Side-chain substitutions in a nanobody against the YidE RCK domain

The starting design was a 122-residue nanobody modelled against the RCK C-terminal domain of YidE, a putative transport protein from Escherichia coli O127:H6. The structures were computed, not measured, so every effect on binding is a prediction.

Target sequence: QQHESTRTNGGALIRTINIRVENPNLHNLAIKDVPILNGDKVICSRLKREETLKVPSPETVIQLGDLLHLVGQPADLHNAQLVIGQ

Starting nanobody: QVQLQESGGGLVQPGGSLRLSCAASGFTIRSYDTSWVRQAPGEGREWVSYIIGGETTTYYARSVKGRFTIARDNVKNTLYLLMDSLKSDDTAVYYCARPAGMDDEGVGIHHWGQGTQVTVSS

The two are predicted to dock like this:
């Protein structure tokens, strides 16, 4: 969390975090079909699978173990963590 | 050095339209996620629209979906927000932003413009 507060940071307006998919109920779902990731409040901008970085689309299927780069406000990102994983 | 500069704000009547521009320098806008964010008087900042770097995928806040369009011009290195059917609730300072990427964890850099005022008033 410390690195988010360095020089050019504009504050707490919009945040990013990396979250690993640990909820088995999300395995093999497209991003568009996961309510917290449908783009209303939280956006998945990158997906890392087995060291391969991908640029996702709404059609991209997520899997257990994926590392997701999520964008949103702090409260929404907290809710995403509760649903998706750590 | 990364710089973002917004323009195109102004006073408009309800139902009107505006196009906001964000000129980017110091990076290739095609390759990075970019976003529009707004701050209404007395409120926190709210993301408005988002475009994924390296793709054409776009996202919109529910409050603006169907009325606003985010677009980028890779030749001019410029991000746009086309706003239609403006309402008084759209009154805000609008900012262009480049959020931190997945690999920016050590620095935590978010880049912001200075903002452009949009006022929707009858």
């Amino acid at each position: 969390q410390q690195h988010e507060s360095t020089r050019t940071n504009g504050g707490a307006l919009i945040r990013t975090i990396n979250i690993r998919v640990e909820n088995p109920n999300l395995h093999n779902l497209a991003i568009k079909d996961v309510p917290i990731l449908n783009g209303d409040k939280v956006i998945c901008s990158r997906l890392k699978r087995e060291e391969t970085l991908k640029v996702p689309s709404p059609e991209t299927v997520i899997q257990l173990g994926d590392l997701l780069h999520l964008v949103g406000q702090p409260a929404d990102l907290h809710n995403a963590q509760l649903v998706i994983g750590q | 050095q990364v710089q973002l500069q917004e323009s195109g704000g102004g006073l408009v009547q309800p139902g009107g339209s505006l196009r906001l521009s964000c000129a980017a320098s110091g990076f290739t806008i095609r390759s990075y996620d970019t976003s529009w964010v707004r701050q209404a008087p007395g409120e926190g900042r709210e993301w408005v629209s988002y475009i994924i770097g390296g793709e054409t995928t776009t996202y919109y806040a529910r409050s603006v979906k169907g009325r606003f369009t985010i677009a980028r011009d890779n030749v001019k290195n410029t991000l746009y927000l086309l706003m239609d059917s403006l309402k008084s609730d759209d009154t805000a300072v609008y900012y262009c932003a480049r959020p931190a990427g997945m690999d920016d964890e050590g620095v935590g850099i978010h880049h912001w413009g200075q903002g452009t005022q949009v006022t929707v008033s009858s």

Numbering is sequential along each chain, not by an antibody scheme. The binder used its framework as well as all three CDR loops. Framework residues V37, R45 and W112 gathered around target L13, while binder W47, Y50 and Y59 covered target I43. Salt bridges joined binder D33 to target R46 and binder R62 to target D40. In CDR3, A100 and M102 met the strand carrying target H69, and binder H110 lay against target I14. Each trial altered the template, meaning the best design so far.

1. G108D, in CDR3, was a predicted gain and became the template. The glycine had no stable contact, and the aspartate only grazed target R15. The binder shifted, and its H110 lost a hydrogen bond to the backbone of target I14. Charge attraction or a less flexible loop may have helped, but so light a contact does not settle the cause.

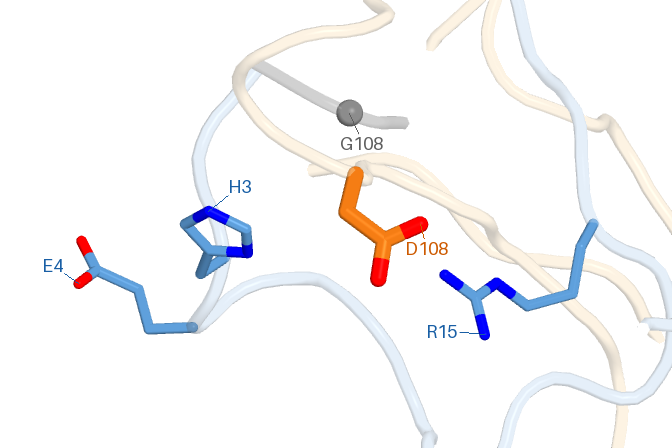
G108D near target H3, E4 and R15, with the old side chain gray, the new one orange and target residues blue. These views use one predicted model apiece and draw its polar contacts as dashes; the text counts only contacts that most of the models share.

2. According to the model, R30G likely had no effect on binding, and the template was kept. Neither arginine nor glycine at this CDR1 position held on to the target. Although the pose moved, the long, charged side chain appeared dispensable.

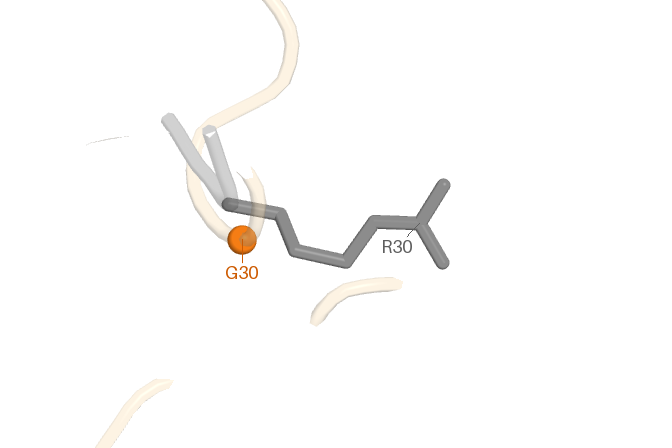
R30G, with no target residue near enough to draw.

3. With T57V, predicted association was on par with the template, which stayed. Exchanging a hydroxyl for a methyl group in CDR2 probably mattered little because neither residue engaged the target consistently.

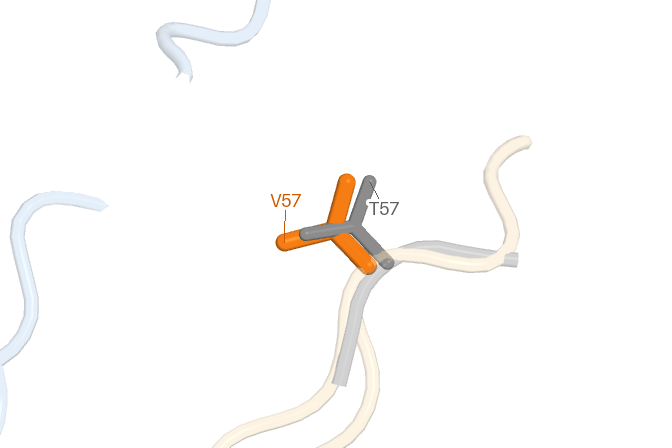
T57V, with no target residue within drawing range.

4. The model indicated that I109H left the interface about as strong, and it was not adopted. The CDR3 isoleucine had only brushed target H3 and T6, and histidine found no lasting partner. As the binder shifted, its K65 replaced its R62 in the salt bridge to target D40, perhaps an even trade.

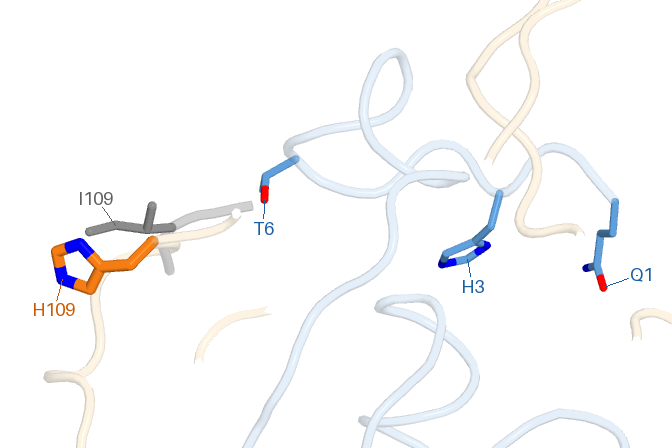
I109H beside target Q1, H3 and T6.

5. The verdict on H110Q was a large predicted gain, and it joined G108D in the template. Histidine had rested against target R15 and T16. Glutamine instead lay against target A12 and hydrogen-bonded to the backbone of target L13 and I14. Its flexible amide can donate and accept hydrogen bonds at once, which plausibly suited the exposed backbone of this loop.

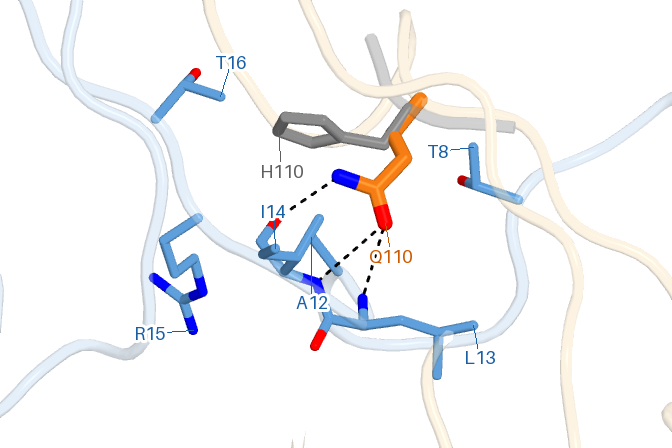
H110Q with target T8 and A12 through T16.

6. By the model's account, Q110Y likely diminished binding greatly, so glutamine stayed. The complex could not be placed reliably, leaving no new contacts to interpret. A bulky phenol presumably could not reproduce the amide's bonds to the target loop.

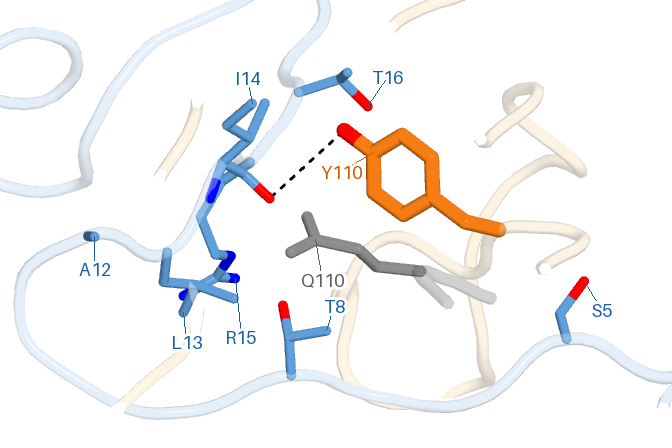
Q110Y with target S5, T8 and A12 through T16.

7. For the binder carrying Y50K, predicted association was strongly disfavored relative to the template. The CDR2 tyrosine had covered target I43 and V71, whereas the lysine variant gave no trustworthy arrangement. A charged, flexible chain was probably a poor replacement for a ring over these hydrophobic residues.

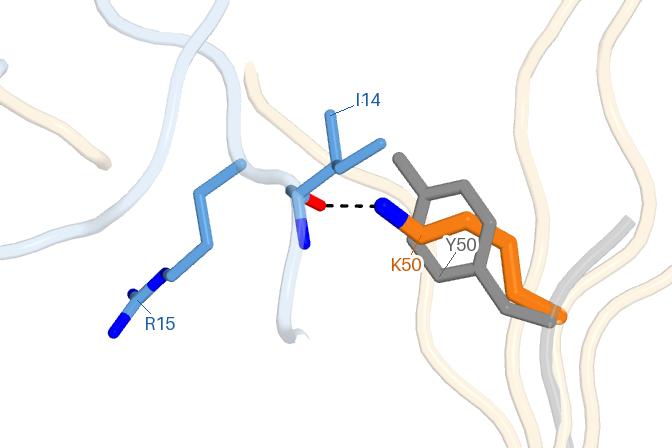
Y50K near target I14 and R15, with the old binder laid onto the new pose.

8. In the model, A100R weakened the interface and was dropped. This CDR3 position kept its backbone hydrogen bond to target H69, but the arginine pressed against target R7, bringing two positive charges together. That repulsion may explain the result, along with the loss of the bridge from binder R62 to target D40.

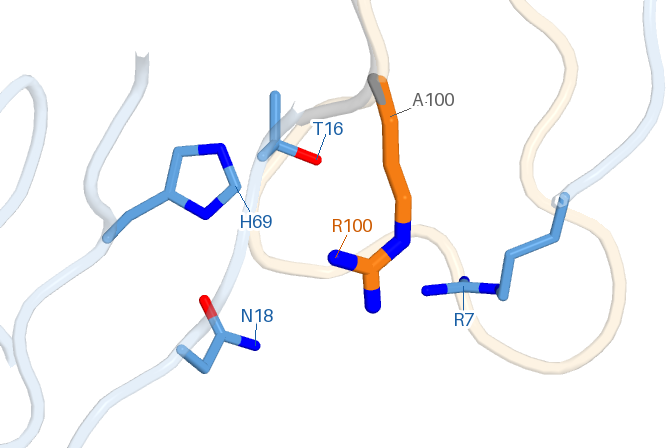
A100R among target R7, T16, N18 and H69.

9. Q110F came out as a large predicted loss. As with tyrosine, no dependable pose emerged. Phenylalanine has no polar side-chain group to offer the backbone of target L13 and I14, and this second aromatic result suggested that the site favored a slim, polar residue.

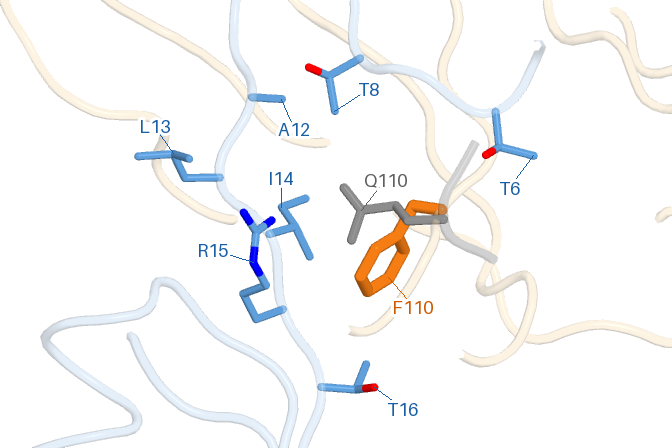
Q110F with target T6, T8 and A12 through T16.

10. The model suggested that A100S made little difference to binding, so alanine remained. Serine preserved the backbone bond to target H69 and added a hydrogen bond to target T16. A new bond need not pay, since a hydroxyl must give up water to form it. Set beside A100R, this pointed to a preference for small, uncharged residues.

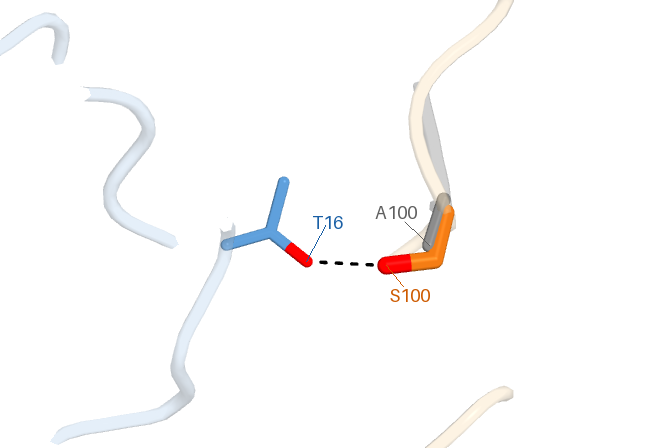
A100S next to target T16.

11. With Q110I, modelled association was far less favorable than with the template. Isoleucine touched target I14, but glutamine's hydrogen bonds to the loop were gone and the pose shifted. Since a non-aromatic replacement also fared badly, ring bulk alone seemed unlikely to explain the losses at this position.

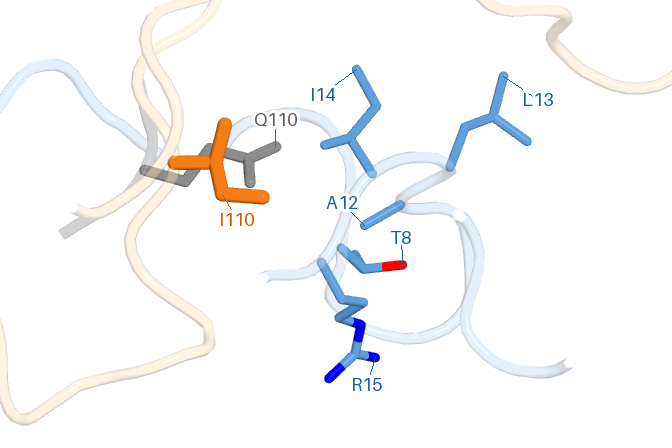
Q110I with target T8 and A12 through R15.

12. M102V left the predicted strength of the interface about the same and was not carried forward. Methionine had contacted target K48, L67 and H69, while valine contacted target R46, L53 and H69. Both made a backbone hydrogen bond to target N18. Each apparently covered only part of the available surface.

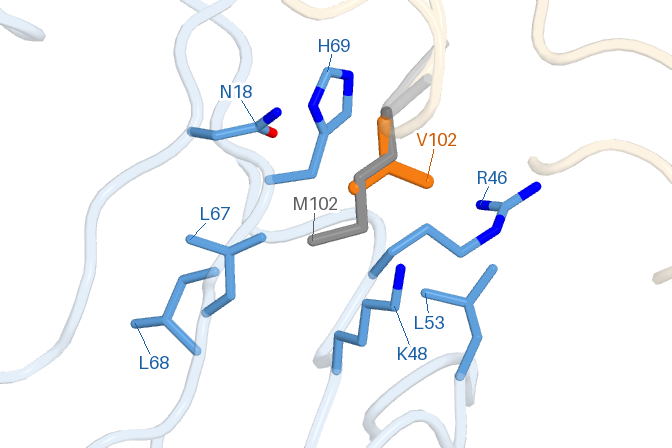
M102V facing target N18, R46, K48, L53, L67 and H69.

13. For E55G, the verdict was a predicted loss. The CDR2 glutamate had leaned on target V55, which glycine scarcely reached, and binder W47 lost contacts elsewhere. The carbon stem of a charged residue can supply useful packing, and removing it may also have loosened the loop.

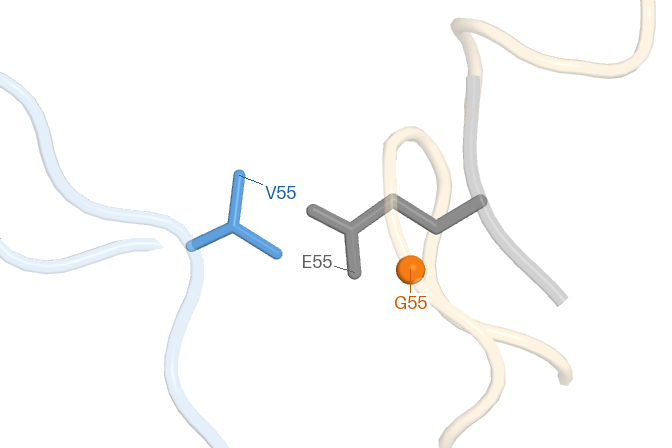
E55G beside target V55.

14. Going by the model, V107L likely reduced binding sharply. The CDR3 valine had no persistent contact, whereas leucine lay along target R15, T16 and I17 and paired its backbone with that of T16. However, the binder shifted, and its R45 lost its hold on target A12 and L13. The local gains may have come at the expense of the framework's fit.

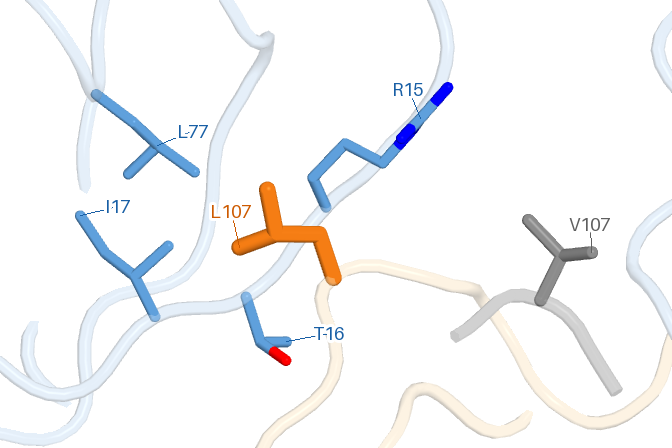
V107L near target R15, T16, I17 and L77, with the old binder laid onto the new pose.

15. For the binder carrying M102F, predicted association was favored over the template, and it became the new template. Phenylalanine kept the backbone bond to target N18 and contacted target N18, R46, K48, L53, L67 and H69. It thus spanned the patches that methionine and valine had covered separately, suggesting that a broad ring suited this face of the sheet.

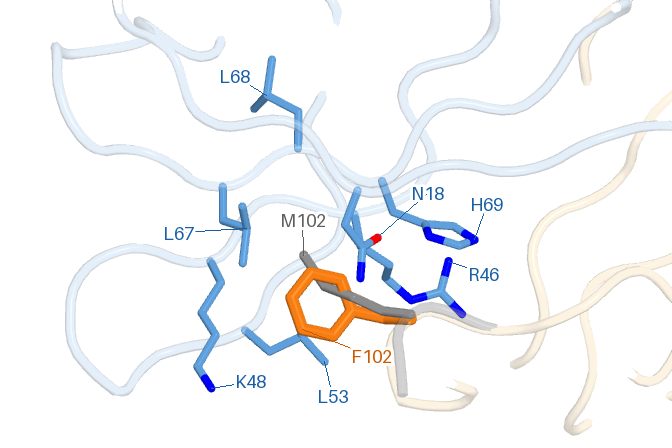
M102F facing target N18, R46, K48, L53, L67 and H69.

16. The model had Y59F weakening the interface, so tyrosine was retained. Both rings at this CDR2 position sat against target I43, and the local contacts did not explain the difference. Binder R62 lost its salt bridge to target D40, possibly an indirect effect of removing the hydroxyl.

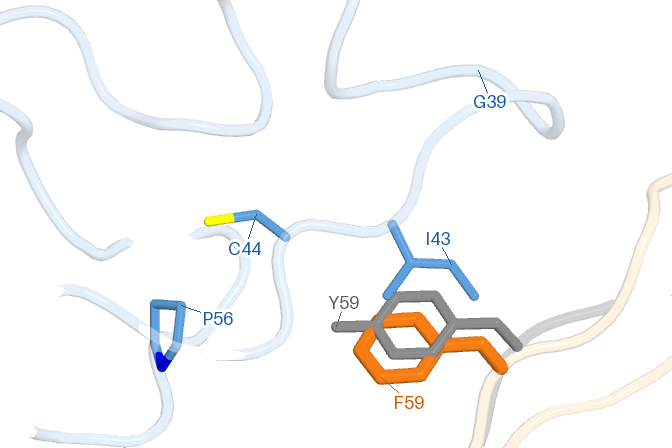
Y59F with target G39, I43, C44 and P56.

17. H111I registered as a predicted loss. Histidine and isoleucine both contacted target E4 from the end of CDR3, but neighboring binder Q110 lost its backbone pairing with target S5. The branched, nonpolar residue may have disturbed that pairing or been a poorer neighbor for the acidic side chain.

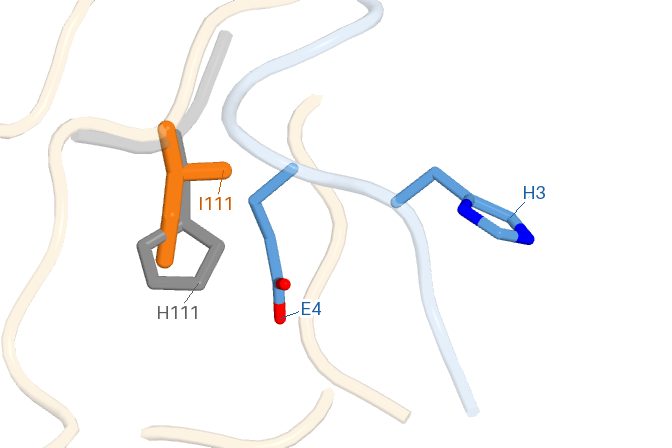
H111I beside target H3 and E4.

18. From the prediction, D104G likely diminished binding, and the template stood. Neither residue made a sustained contact, yet binder A100 and F102 lost their backbone bonds to target H69 and N18, respectively. Aspartate may have helped maintain a CDR3 shape that the more flexible glycine did not.

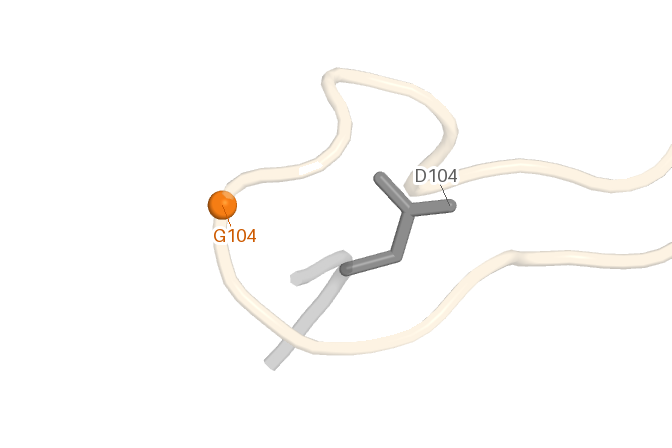
D104G, with the old binder laid onto the new pose and no target residue near enough to draw.

The best design was M102F/G108D/H110Q. It was predicted to bind far better than the start, and its interface was modelled with confidence.

Final nanobody: QVQLQESGGGLVQPGGSLRLSCAASGFTIRSYDTSWVRQAPGEGREWVSYIIGGETTTYYARSVKGRFTIARDNVKNTLYLLMDSLKSDDTAVYYCARPAGFDDEGVDIQHWGQGTQVTVSS

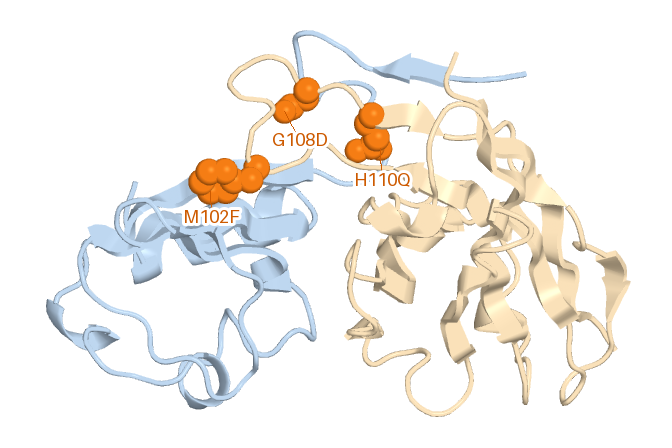
The final complex, with the target pale blue, the binder pale orange and the side chains of M102F/G108D/H110Q as orange spheres.

Against this target, the predictions favor glutamine at binder position 110 to bond with the backbone of target L13 and I14, and phenylalanine at binder 102 to cover the sheet around target L53, L67 and H69. They also prefer aspartate to glycine at binder 108, for less certain reasons, and a small residue at binder 100. The supporting surface comprises binder W47, Y50 and Y59 over target I43, binder V37, R45 and W112 around target L13, and salt bridges from binder D33 and R62 to target R46 and D40.

On the binder, the predictions disfavor aromatic or hydrophobic replacements at 110, positive charge at 50 or 100, and glycine at 55 or 104. They also argue for keeping Y59, V107 and H111, where substitutions lowered predicted binding even though local contacts were preserved or added.